# Design review: a minibinder for a SANT domain-containing protein

The target is a SANT domain-containing protein from Mesangiospermae.

Target sequence: MASSWTPRQNKLFEEALAIHDRETPDRWQNVARVVGKSVEDVKRHYEILKEDIKRIERGQIPLPNYTGS

Starting binder sequence: SNNDENLSPAERAKEGYKLVKLYFKLIDKEAAKFAGKVKDPRIKKIKRKHRIPVIRLGSELAAGDLSLSEVKSELDDVLASFVAELEREAAQ

The predicted pose of the binder on its target:
């Protein structure tokens, strides 16, 4: 899976998650607005990161290509 | 930037992975100090939030975008931010 996320978008994503840290009905719409991505894209990005965290906790894989270039 | 100027791409990837594992463990160690002071589901959410930049920084080292010293400095900032957020949660 090739990521089209820029370093700025990844930092905005992290900041938006810090602000919108509750599972409210509008959480992902708010994150998407801050980042400039679709709701579908930010949800997919988050799910991938959650799986990467779990794999690293198990000691299973090398680092994913998070930055995208 | 001590030794990172001599690192091959494979060595950079190994160092990035090592740092991510280390800082995941450091986050867990700090979190344990807040057991009983912050609710466990809240600790879990705050850990997840701070583990995301840890992964990014390890990947930036592996990619050659940041030096080893820059990544370590930013990782220490992430850990400090994590502790500060738990302290705020404990204080309500």
């Amino acid at each position: 899976m090739a990521s089209s996320w820029t370093p700025r978008q990844n930092k905005l994503f992290e900041e938006a998650l810090a602000i919108h840290d509750r599972e409210t009905p509008d959480r992902w719409q708010n994150v998407a607005r801050v980042v400039g991505k679709s709701v579908e894209d930010v949800k997919r990005h988050y799910e991938i990161l959650k799986e990467d965290i779990k794999r690293i906790e198990r000691g299973q894989i090398p680092l994913p290509n998070y930055t995208g270039s | 930037s001590n030794n990172d100027e001599n690192l091959s791409p494979a060595e950079r990837a190994k160092e990035g992975y090592k740092l991510v594992k280390l800082y995941f463990k450091l986050i867990d160690k700090e979190a344990a100090k807040f057991a009983g002071k912050v609710k466990d589901p809240r600790i879990k959410k705050i850990k997840r939030k701070h583990r995301i930049p840890v992964i990014r920084l390890g990947s930036e080292l592996a990619a050659g975008d940041l030096s080893l010293s820059e990544v370590k400095s930013e990782l220490d900032d992430v850990l400090a931010s994590f502790v500060a957020e738990l302290e705020r949660e404990a204080a309500q």

All structures, and the effect of every edit, are inferred by computer prediction rather than measured.

## 1. S59W

S59W is predicted to be unfavorable for binding relative to the parent, the best design so far and here the starting sequence. Binder Ser59, on helix 3, only grazes target Pro64 and Tyr66. The mutant has no reliable pose, perhaps because an indole is too bulky here.

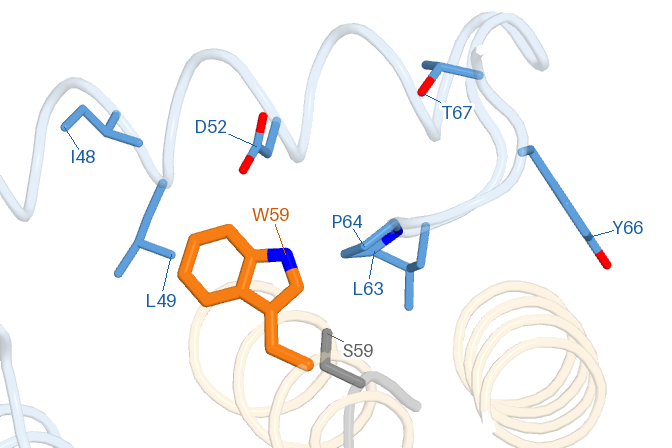
S59W near target Pro64 and Tyr66, with the old side chain gray, the new one orange and target residues blue. Each close-up shows one of several predicted models, with close polar atoms joined by dashes; the description keeps to bonds found in a majority of the models.

## 2. R51H

Modeling suggests that, upon R51H, the binder loses affinity. In the parent, Arg51 on helix 3 rests against target Ile53 and forms a salt bridge with Glu57. Histidine is shorter and mostly neutral, and its ring may fit poorly, but the mutant's placement is uncertain.

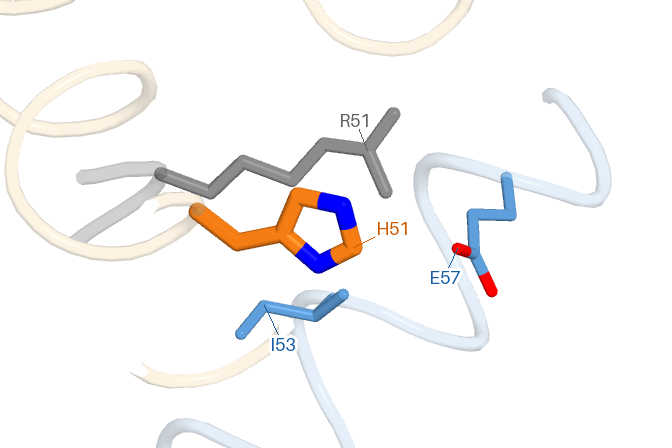
R51H beside target Ile53 and Glu57.

## 3. R56A

The binder bearing R56A is predicted to underperform the parent by a wide margin. Its helix 3 residue Arg56 lies against target Lys11 and Glu14, pairing with the latter's charge. The mutant cannot be placed confidently; alanine probably leaves too much of this surface uncovered.

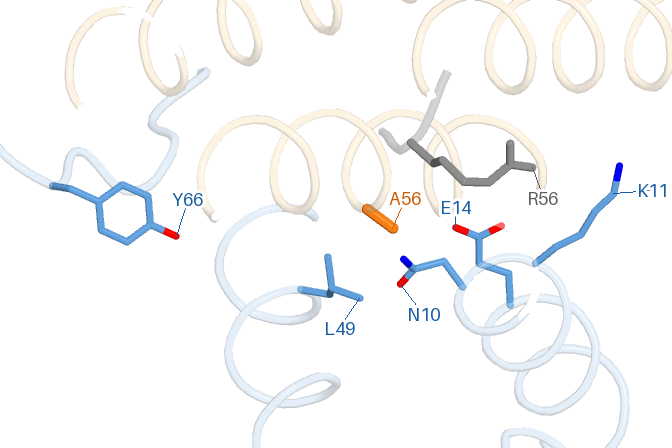
R56A with target Asn10, Lys11, Glu14, Leu49 and Tyr66.

## 4. K21P, I52Y and G58W

The mutant combining K21P, I52Y and G58W is predicted to be affinity-lowering. In the parent, Lys21 brushes target Ile56, Ile52 nestles against target Glu14, Tyr46 and Leu49, and Gly58 makes no lasting contact. Proline may disrupt helix 2, or the aromatics may crowd the interface, but no dependable pose emerges and no single edit can be blamed.

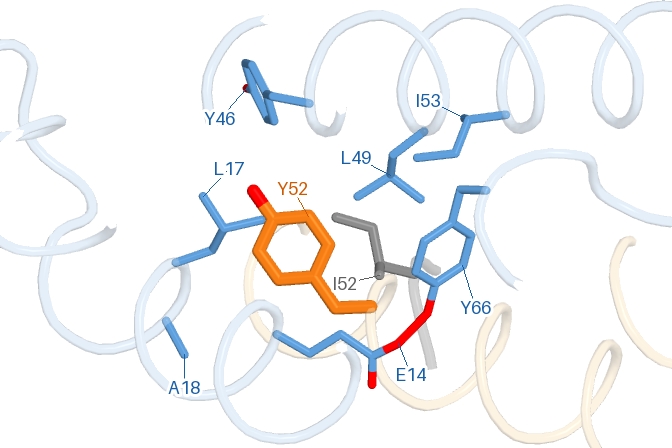
I52Y among target Glu14, Tyr46 and Leu49.

## 5. G58V

The G58V mutant is modeled to be about as good a binder as the parent. Valine reaches target Leu63 from helix 3, and binder Ser59 gains a hydrogen bond to the backbone of target Tyr66, while binder Arg56 leaves target Lys11. These changes bring no clear benefit, so Gly58 stays.

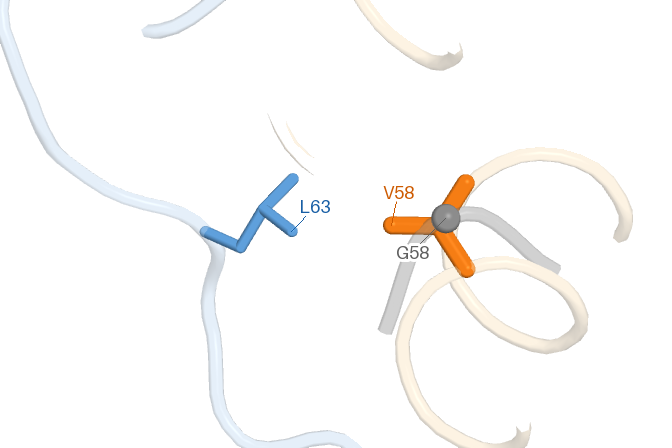
G58V beside target Leu63.

## 6. R51S

R51S is computed to be roughly neutral for binding and is not kept. Serine still touches target Ile53 but gives up the salt bridge with Glu57, suggesting that arginine's version of this pairing brings little net benefit.

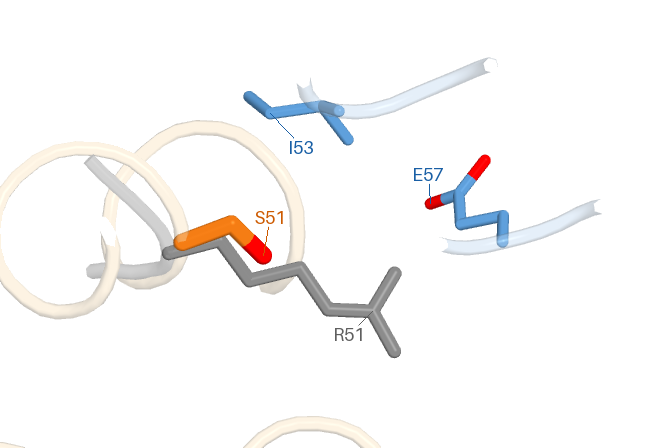
R51S with target Ile53 and Glu57.

## 7. R56K

Modeling suggests that R56K costs the binder affinity. Lysine preserves the charge facing target Glu14, yet yields no trustworthy pose. Charge alone therefore seems insufficient, and arginine's broad, flat end may cover this surface better.

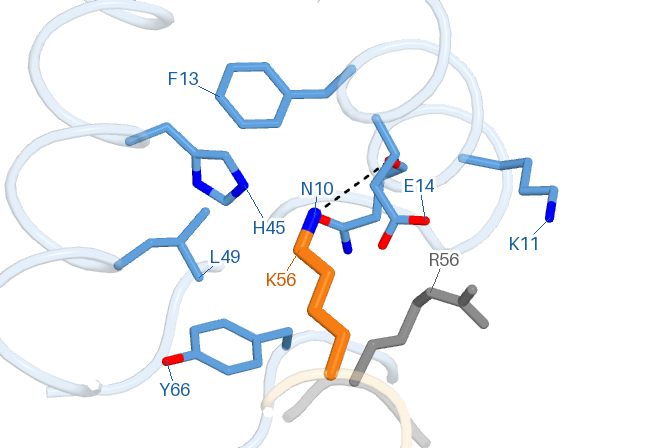
R56K near target Lys11, Glu14, Leu49 and Tyr66.

## 8. I52E

The binder bearing I52E is expected to fall far short of the parent. Glutamate would put a negative charge beside target Glu14 and remove hydrophobic packing against Tyr46 and Leu49. Both are plausible penalties, although the mutant's geometry is unresolved.

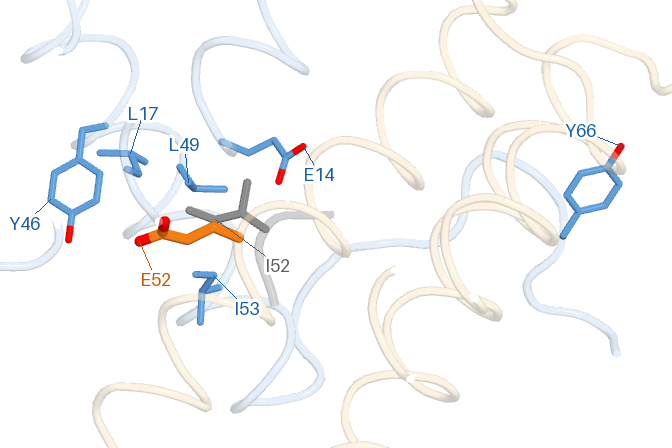
I52E among target Glu14, Tyr46 and Leu49.

## 9. K21T, R51E and E60D

The mutant with K21T, R51E and E60D is classed as affinity-lowering in the prediction. Binder Lys21 hardly meets the target and Glu60 has no stable contact, whereas Arg51 pairs with target Glu57. Reversing that charge could cause repulsion, but the pose is uncertain and the edits are not separated.

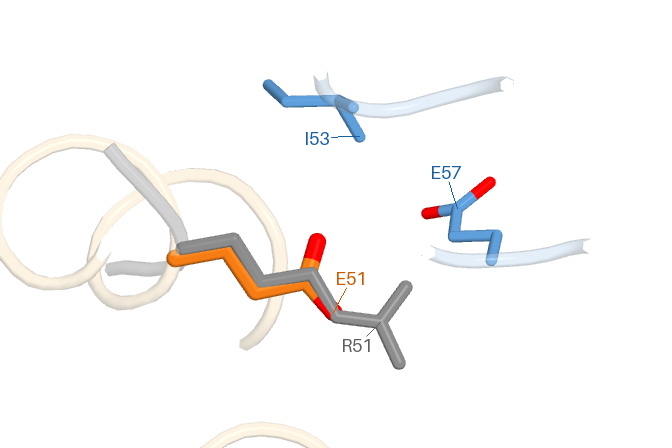
R51E beside target Ile53 and Glu57.

## 10. R51I

The R51I mutant is predicted to be a worse binder than the parent, and it has no convincing pose. Isoleucine cannot pair with target Glu57, but neither can the tolerated serine. Its branched, nonpolar bulk may be the difficulty beside that acid.

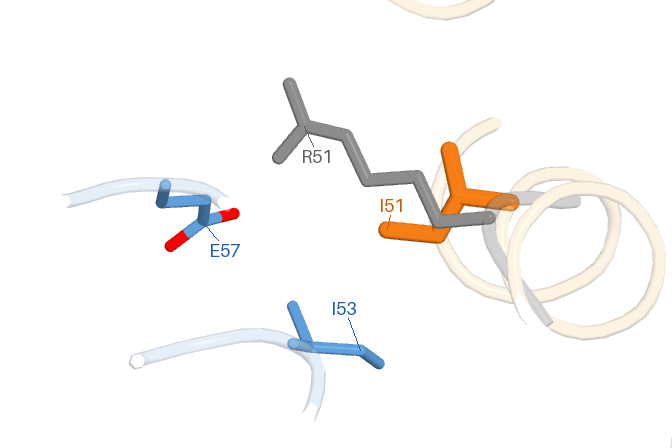
R51I near target Ile53 and Glu57.

## 11. S59H

S59H is modeled as about neutral for binding. Histidine trades serine's faint contacts with target Pro64 and Tyr66 for packing against Leu63. The site apparently accepts a small ring without rewarding it, and the starting design remains the parent.

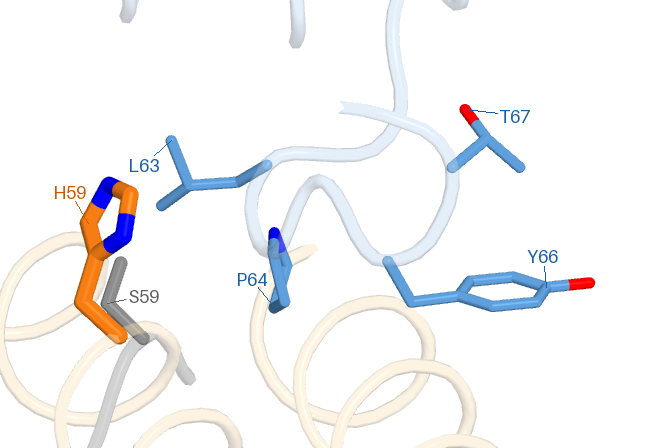
S59H with target Leu63, Pro64, Tyr66 and Thr67.

## 12. R51K

Modeling suggests that, upon R51K, the binder gains a great deal of affinity. Lysine keeps the contact with target Ile53 and the salt bridge with Glu57, though it no longer packs against that glutamate. Elsewhere, binder Arg56 sheds its close like-charge approach to target Lys11. Lysine may let the helix seat more comfortably, but these modest changes do not fully explain so large a gain. R51K is carried forward.

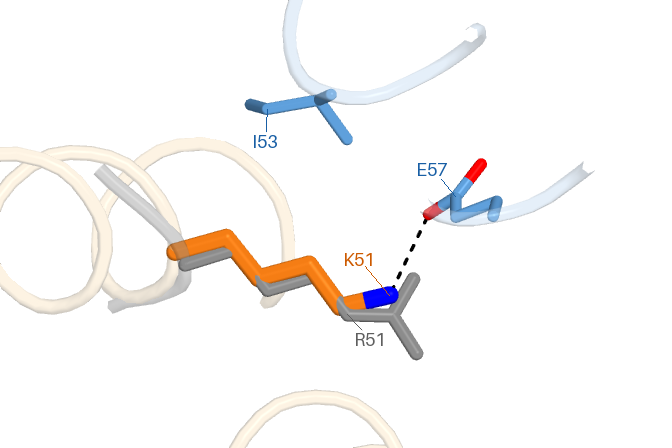
R51K beside target Ile53 and Glu57.

## 13. K49R

The binder bearing K49R is predicted to outperform its new parent. Lys49, on binder helix 3, contacts only target Asp21 in that parent. Arginine preserves the salt bridge there and also lies against target Leu17 and Ala18, so added packing probably accounts for the gain. K49R joins R51K in the parent.

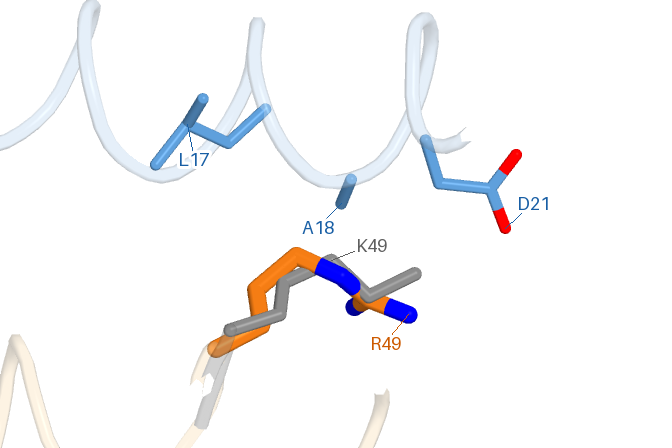
K49R with target Leu17, Ala18 and Asp21.

## 14. R49W

Mutant R49W is computed to be strongly affinity-lowering. Tryptophan touches target Asp21 without balancing its charge and loses Leu17 and Ala18. Binder Tyr17 gains a hydrogen bond to the backbone of target Gly59, and binder Arg48 escapes the like charge of target Lys50, but these do not compensate. The site seems to prefer a flexible, positive side chain.

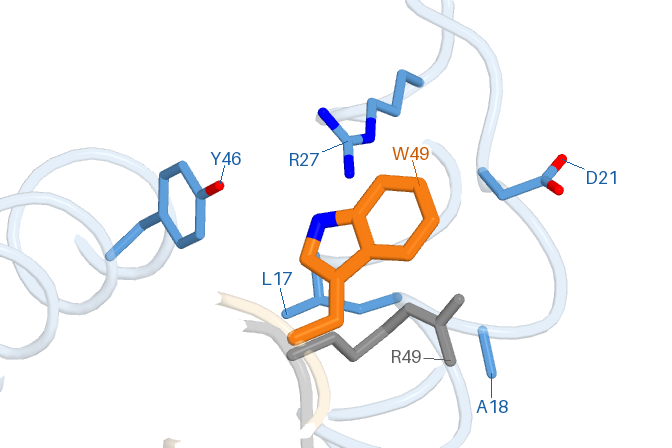
R49W near target Leu17, Ala18 and Asp21.

## 15. R49Y, R56D and S59D

The mutant with R49Y, R56D and S59D is predicted to be a far worse binder than the parent. Binder Tyr49 hydrogen-bonds to target Arg27 but forfeits the Asp21 salt bridge. Binder Asp56 keeps contact with target Asn10, loses Lys11 and Tyr66, and faces Glu14 with a like charge. Binder Asp59 drops serine's hydrogen bond to the backbone of target Pro64. Any of the three could contribute.

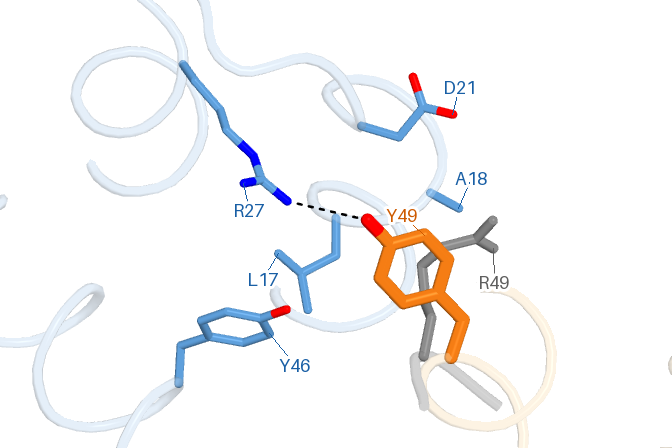
R49Y with target Leu17, Ala18, Asp21 and Arg27.

## 16. Y17L, H50F and S59T

Together, Y17L, H50F and S59T are predicted to be about neutral for binding. On binder helix 2, Leu17 loses tyrosine's hydrogen bond to the backbone of target Gln60 but touches Ile61 as well as Pro62. Binder position 50 stays out of steady contact, and Thr59 loses the bond to target Pro64. The salt bridge from binder Arg49 to target Asp21 also disappears, so it may not be indispensable. None of these edits is kept.

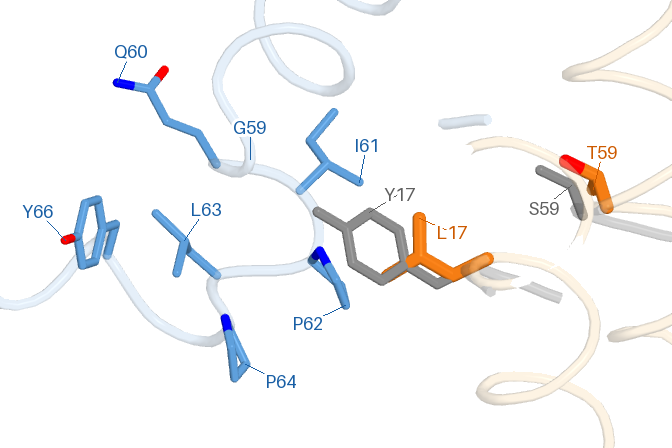
Y17L and S59T near target Gln60, Ile61, Pro62 and Pro64.

## 17. A13Q, K21M and R56F

Modeling suggests that, with A13Q, K21M and R56F, the binder gains affinity. On binder helix 2, Gln13 adds a hydrogen bond to the backbone of target Leu63, where alanine had no steady contact, and Met21 settles against target Ile56, which lysine only skimmed. Binder Phe56 gives up target Lys11 and the Glu14 salt bridge, keeps Asn10 and Tyr66, and adds Leu49. A flat, nonpolar ring may suit this partly hydrophobic patch.

Elsewhere, binder Ser59 bonds to the backbone of target Tyr66 and binder Ala63 meets target Thr67. Binder Val20 and Ile55 lose target Ile56, and binder Ile52 loses target Glu14. The gain belongs to the combination, and all three edits are kept.

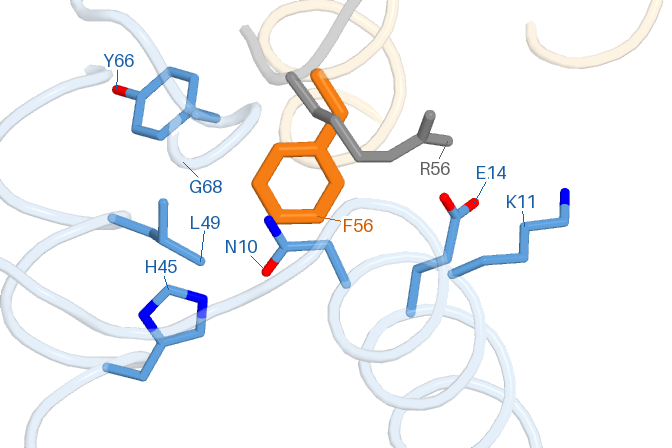
R56F with target Asn10, Glu14, Leu49 and Tyr66.

## The resulting design

The best design overall carries A13Q, K21M, K49R, R51K and R56F. It is predicted to bind far better than the start, with a confidently modeled interface.

Final sequence: SNNDENLSPAERQKEGYKLVMLYFKLIDKEAAKFAGKVKDPRIKKIKRRHKIPVIFLGSELAAGDLSLSEVKSELDDVLASFVAELEREAAQ

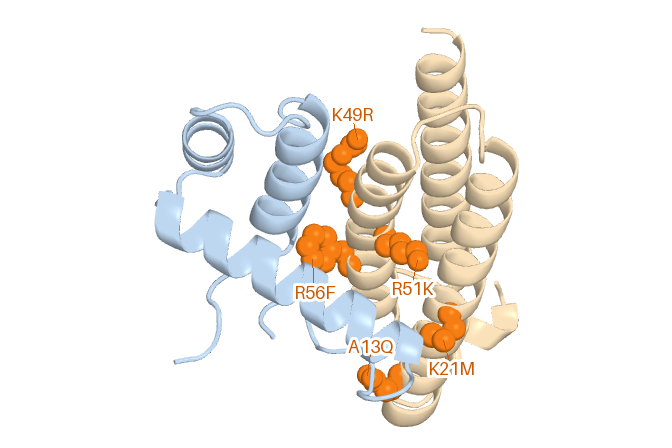
The final complex, with the target pale blue, the binder pale orange and side chains that differ from the start as orange spheres.

## What this target wants

The predictions favor an interface carried mainly by binder helix 3. The clearest preferences are lysine at 51, against target Ile53 and Glu57, and arginine at 49, spanning target Leu17, Ala18 and Asp21. They also favor keeping the hydrophobic Ile52 against target Tyr46 and Leu49, and a large, flat-ended side chain at 56: arginine, or phenylalanine alongside Gln13 and Met21 on helix 2. That helix also supplies Phe24, never varied here, against target Ile53 and Ile56. Serine suffices at binder position 59, where it bonds to the target's loop backbone.

In the binder, the predictions disfavor tryptophan at 49 or 59, histidine or isoleucine at 51, glutamate at 52, and alanine or lysine at 56. Acids at 51 and 56 and proline at 21 also look risky, though they appear only in combined edits.